The surface that this antibody Fv covers on protoporphyrinogen oxidase, from Balneolaceae, combines the face of a helix with neighboring loops, where aromatic side chains lie among several aspartates. The structures described here are models, and every statement about binding is a prediction drawn from the modeled interface, not a measurement.

Target sequence, possibly a single domain of the enzyme: MKIMIVYSTTEGHTRTIAEFLDQEIKKLGHTAGLFNATVKPPTPEGYDAVILAGSVHAGKYQTAIEHYAREYHRELNELPVLFMSVSLTAASDDDASWKELKEQTDSFMLSTGLKPDQIEYVAGALLYTKYDFFKRFIMRSINKKSGGDTDTSQDHVYTDWDRVAEIPAKLVSLAGAN

Starting antibody: VH: QVQLVQSGAEVKKPGSSVKVSCKASGGISRFSNLSWVRQAPGQGLEWMGWIDSYYGKTNYAQKFQGRVIITADESSNTAYMELNSLKSEDTAVYYCAKKSTSSSSYDYDERPTITEIWGQGTMVTVSS VL: DIVLTQTPLSLPVSLGDQASISCRSSQSLDAFGGLASFHWYLQKPGQSPKLLIYKRSNLASGVPDRFSGSGSGTDFTLKISRVEAEDLGVYFCSQTLGPPIYTFGAGTKLELK

Antibody residues are marked HC (heavy chain) or LC (light chain), and unmarked residues belong to the target. Numbering runs sequentially along each chain, not by an antibody scheme.

At the outset, HC R30, HC S32, HC D52, HC Y54 and HC Y55 gather around W161, with F20 and V157 alongside. HC K98 pairs with D162, while the light chain meets A91, D93 and the loop from H156 to Y158. Each variant is compared with the parent sequence, the best design so far.

HC S100Y replaces a serine in CDR-H3 that only grazes D160. The substitution is predicted to be neutral, and the parent sequence stands. The tyrosine rests against D162, and HC Y54 gains a hydrogen bond to Q23, but neither contact brings an evident advantage.

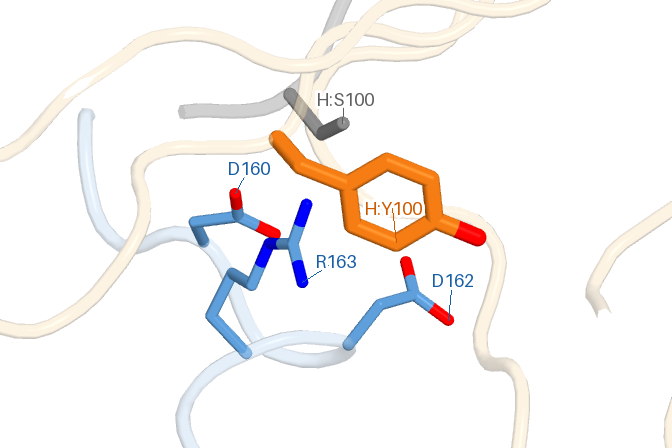
HC S100Y near D160, D162 and R163, with the old side chain gray, the new one orange and target residues blue. In every panel, a dashed line is a polar contact in that particular model; a bond that most other predictions lack is treated as absent in the text.

The next variant pairs HC S104D, at a serine marginally touching Q118 and R163, with LC P99N, at a proline lying against H156, V157 and Y158. Predicted affinity falls. The aspartate finds no lasting partner, and the asparagine trades the proline's packing for a backbone hydrogen bond with V157. Heavy-chain contacts with W161 and V157 also lapse, suggesting a loosened interface, though either substitution could be responsible.

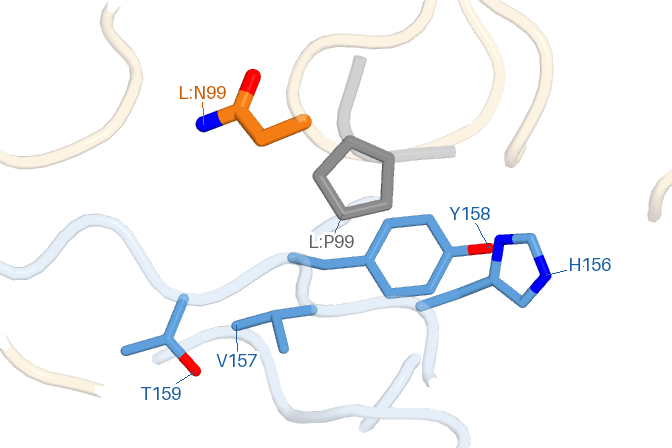
LC P99N beside H156, V157, Y158 and T159.

HC W50V and HC P112I alter residues in light contact with V157 and W98, respectively. The calculation disfavors the pair. The isoleucine and HC S103 both settle against W98, but the valine makes no stable contact, and the HC R30 backbone loses its hydrogen bond to D162. The bulky tryptophan may support neighboring loops in a way valine cannot.

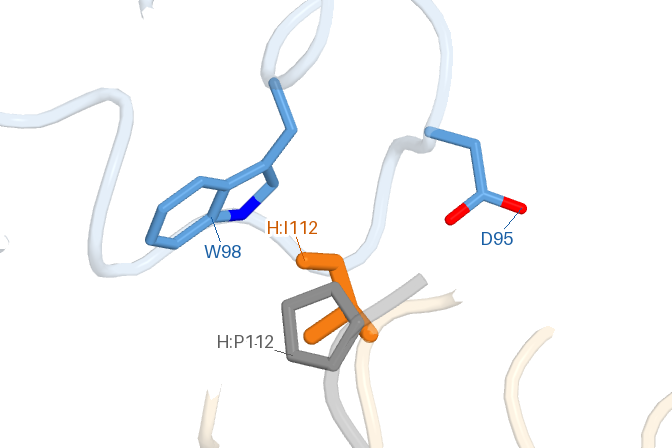
HC P112I near D95 and W98, with the old binder laid onto the new pose.

HC Y108N removes a tyrosine hydrogen-bonded to D106, and LC R56S an arginine that brushes D93. This variant is a poorer predicted binder. Neither new residue holds the target, and the antibody shifts. LC Y54 reaches D93, but HC S32 loses its bond to W161, LC G34 its bond to D93, and LC L35 its packing on A91. Removing positive charge beside an acidic loop may contribute.

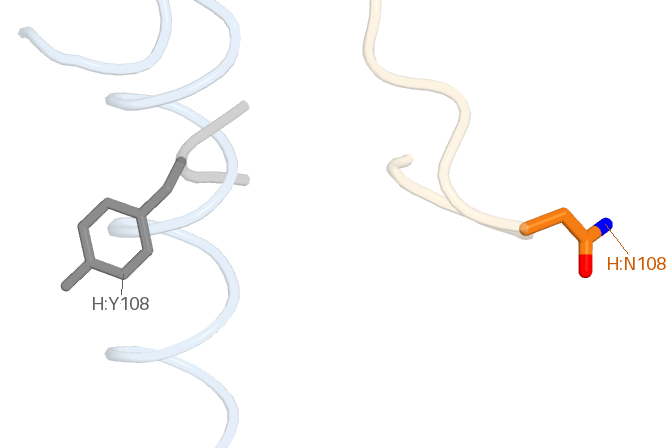
HC Y108N, with the old binder laid onto the new pose and no target residue close enough to draw.

HC T58Y, at a threonine just reaching Q154, is combined with LC P99Y, at the proline against H156, V157 and Y158. Together they are predicted to weaken binding. HC Y58 contacts nothing consistently, while LC Y99 lies farther along the loop, on Y158, T159 and D160. V157 loses contact with both this position and HC D52, so the compact proline may fit the site better.

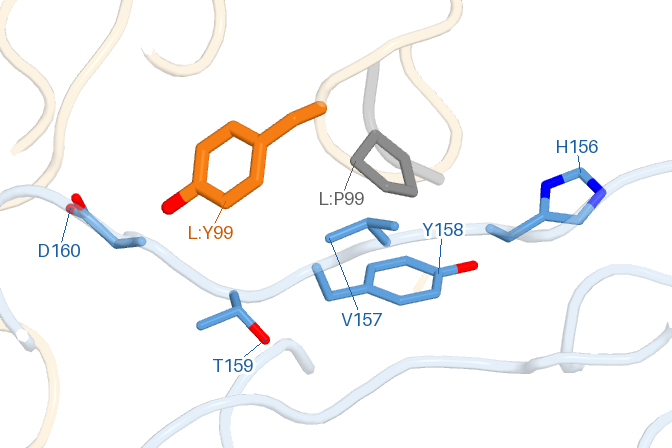
LC P99Y along the loop from H156 to D160.

HC I28V shortens a CDR-H1 side chain at the fringe of D162. Predicted affinity is essentially unchanged, and the substitution is not kept. The valine makes no steady contact, as suits a peripheral position, and new packing between HC R111 and D93 has no apparent effect.

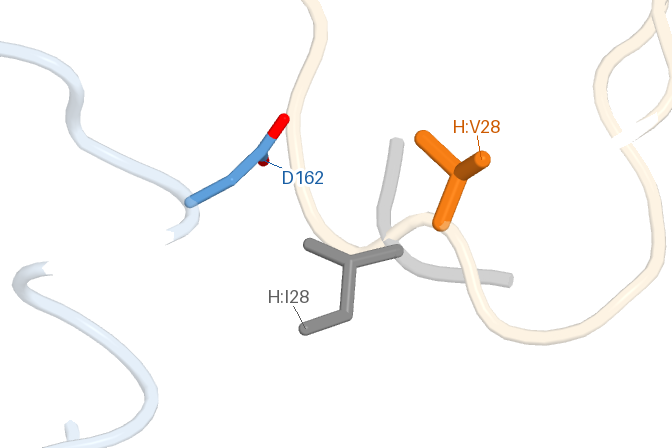
HC I28V near D162.

HC Y54D replaces the ring that covers T16, F20 and W161, while LC P99G strips away the proline's contact with H156, V157 and Y158. Predicted affinity falls sharply. The model yields no reliable placement of the antibody, so new contacts cannot be assigned. Losing nonpolar surface at both sites, and putting a carboxylate beside aromatic rings, is a plausible cause.

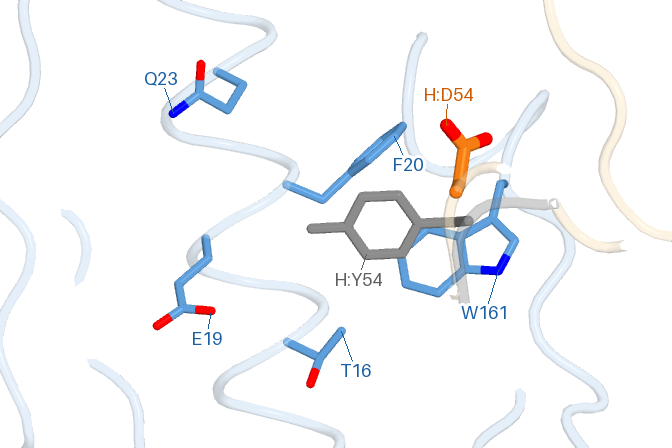
HC Y54D with T16, E19, F20, Q23 and W161.

HC S100R returns to the serine at the edge of D160. It is predicted to strengthen binding and enters the parent sequence. The arginine itself still only skims D160, while the HC S29 backbone gains a hydrogen bond to D162 and HC Y54 gains one to Q23. The latter also appeared with the neutral HC S100Y, so it is an unlikely explanation. General attraction to D160 and D162 could account for arginine doing better than tyrosine.

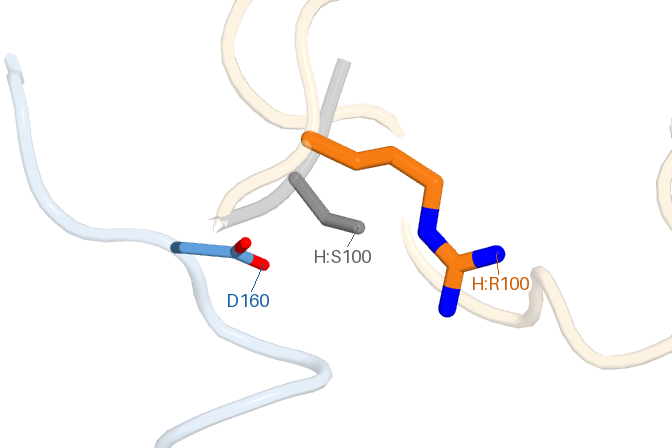
HC S100R near D160.

HC R30Y exchanges an arginine that lies against F20, W161 and D162 and forms a salt bridge with E24, close to the like charge of K27. The calculation shows no clear preference, so arginine stays. Tyrosine keeps the packing on F20 and W161 and hydrogen-bonds to E24 and K27, and HC Y106 meets Y121. Relief of repulsion may offset the loss of the salt bridge and of the HC S29 and HC Y54 hydrogen bonds.

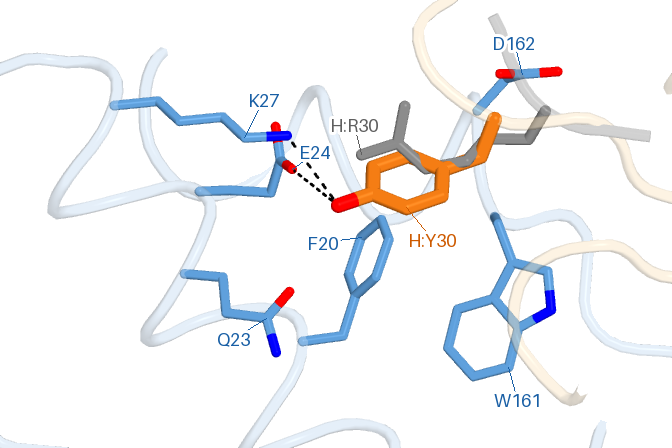
HC R30Y among F20, Q23, E24, K27, W161 and D162.

HC K57L replaces a CDR-H2 lysine that leans on D155 and forms a salt bridge with it. Predicted affinity rises, and this variant becomes the parent sequence. The leucine touches D155 and V157 only lightly, so the contacts do not explain the gain. An exposed salt bridge may barely repay the cost of desolvating its charges, leaving a nonpolar group the better neighbor for V157.

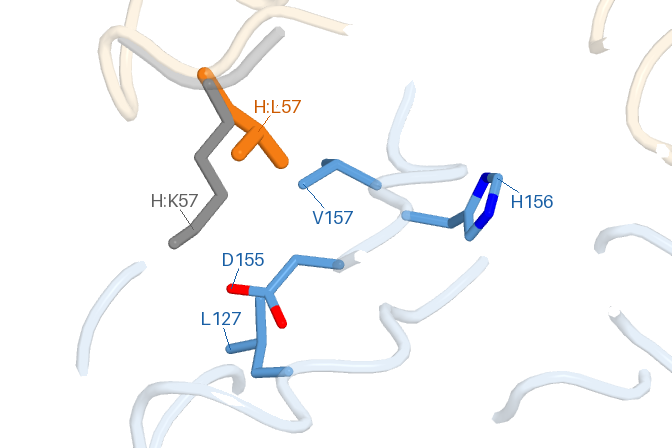
HC K57L near L127, D155, H156 and V157.

LC L97F enlarges a CDR-L3 residue with no persistent target contact. The change is predicted to be neutral and is left behind. The ring does reach Y158, but this added aromatic packing appears to contribute little.

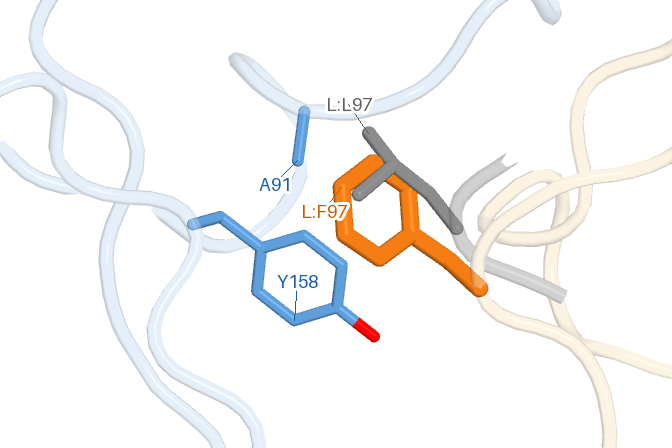
LC L97F near A91 and Y158.

HC I28P, on the margin of D162, is joined by HC Y54N, at the tyrosine over T16, F20 and W161. The combination is predicted to be deleterious. The proline has no steady partner, and the asparagine retains F20 and W161 but loses T16. A small amide probably suits this aromatic patch poorly, although proline could also distort CDR-H1.

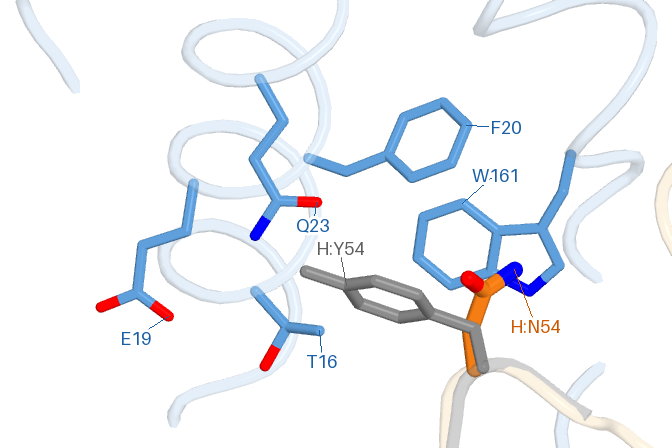
HC Y54N with T16, E19, F20, Q23 and W161.

HC Y108K changes a tyrosine that, in the current parent sequence, no longer holds the target, and LC G33L changes a glycine whose backbone hydrogen-bonds to S92. The result is a better predicted binder, and both substitutions are carried forward. The lysine makes no stable contact, and the leucine lightly touches S92, D94, S97 and F137. Extra nonpolar coverage or added positive charge facing an acidic surface could help, but their effects cannot be separated.

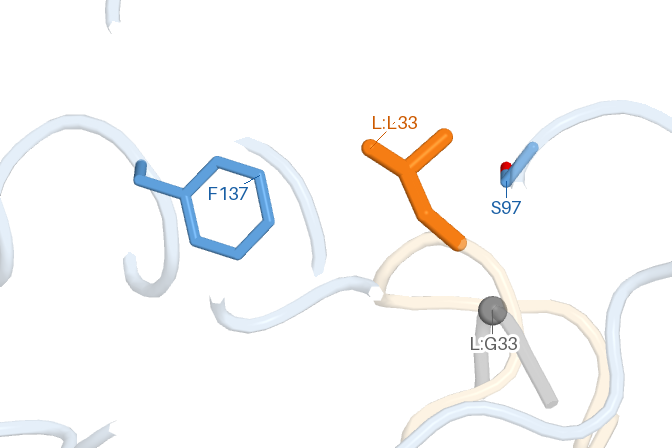
LC G33L near S97 and F137.

HC Y54I, made alone, replaces the tyrosine that covers T16, F20 and W161 and now hydrogen-bonds to Q23. Predicted affinity holds about level, and tyrosine is retained. Isoleucine keeps only the contacts with F20 and W161. Asparagine reached the same residues in a disfavored variant, which suggests that nonpolar character matters more here than the ring or its hydroxyl.

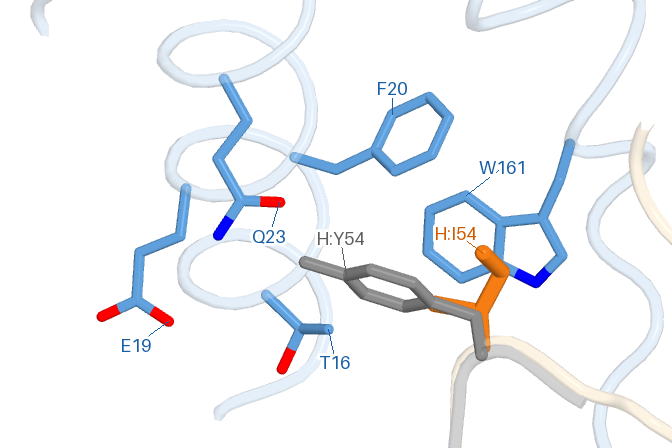
HC Y54I with T16, E19, F20, Q23 and W161.

HC S29G alters the serine whose backbone bonds to D162, and HC N33V an asparagine skirting V157, Y158, T159 and D160. The pair is strongly disfavored by the calculation. The glycine loses D162, and the valine merely grazes V157. HC N59 gains a hydrogen bond to Q154, but HC R30 lets go of W161, HC W50 of V157, and HC Y54 of Q23. Such widespread loss suggests that one or both original residues help to shape CDR-H1 and seat the heavy chain.

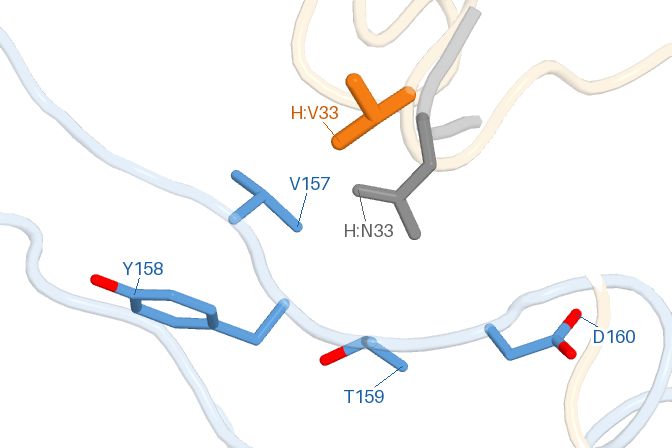
HC N33V beside V157, Y158, T159 and D160.

HC L57I swaps the leucine near D155 and V157 for its isomer. No appreciable change in binding is predicted, and leucine remains. Isoleucine makes the same faint contacts and also brushes L127, consistent with a site indifferent to branching.

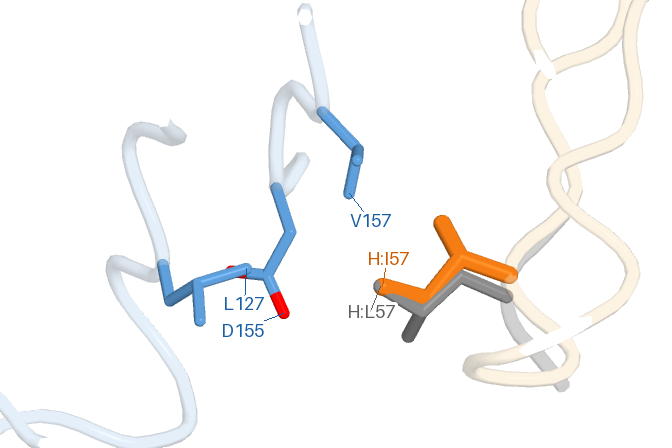
HC L57I near L127, D155 and V157.

The best design overall carries HC K57L, HC S100R, HC Y108K and LC G33L. It is a far better predicted binder than the starting antibody, and its interface is modeled with confidence.

Final antibody: VH: QVQLVQSGAEVKKPGSSVKVSCKASGGISRFSNLSWVRQAPGQGLEWMGWIDSYYGLTNYAQKFQGRVIITADESSNTAYMELNSLKSEDTAVYYCAKKRTSSSSYDKDERPTITEIWGQGTMVTVSS VL: DIVLTQTPLSLPVSLGDQASISCRSSQSLDAFLGLASFHWYLQKPGQSPKLLIYKRSNLASGVPDRFSGSGSGTDFTLKISRVEAEDLGVYFCSQTLGPPIYTFGAGTKLELK

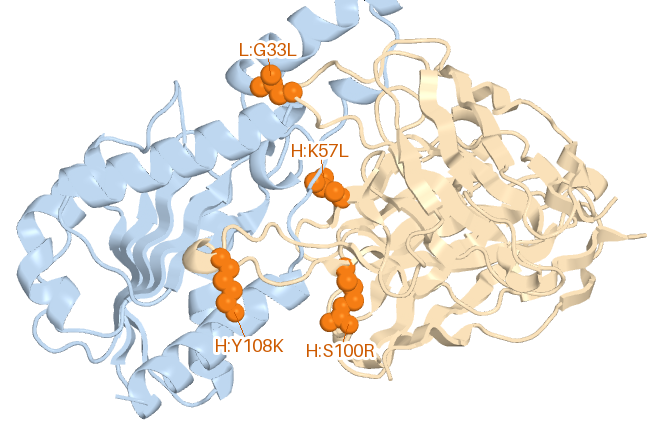
The whole final complex, with the target pale blue, the binder pale orange and the side chains that differ from the start shown as orange spheres.

On this target, the predictions favor close coverage of F20, W161 and V157. That means a sizable nonpolar side chain at HC 54, tyrosine or isoleucine, and arginine or tyrosine at HC 30. HC S32, HC D52 and HC Y55, none of them varied, surround W161 with packing and hydrogen bonds. Leucine or isoleucine suits HC 57 better than lysine.

Around the acidic patches, the favored design places HC K98 against D162, HC R111 against D95 and LC R56 against D93. Arginine is preferred at HC 100, despite nearby R163, and lysine at HC 108 is favored together with leucine at LC 33. At the periphery, HC Y106 covers Y121 and LC F32 meets I138 and I142.

The predictions argue against small polar or acidic residues at HC 54, and for caution in replacing LC P99, HC W50, HC S29 or HC N33, although all of that evidence comes from paired substitutions. They also give little reason to add bulk simply to gain a contact, since the disfavored variants generally disturb the existing hold on the loop from V157 to D162.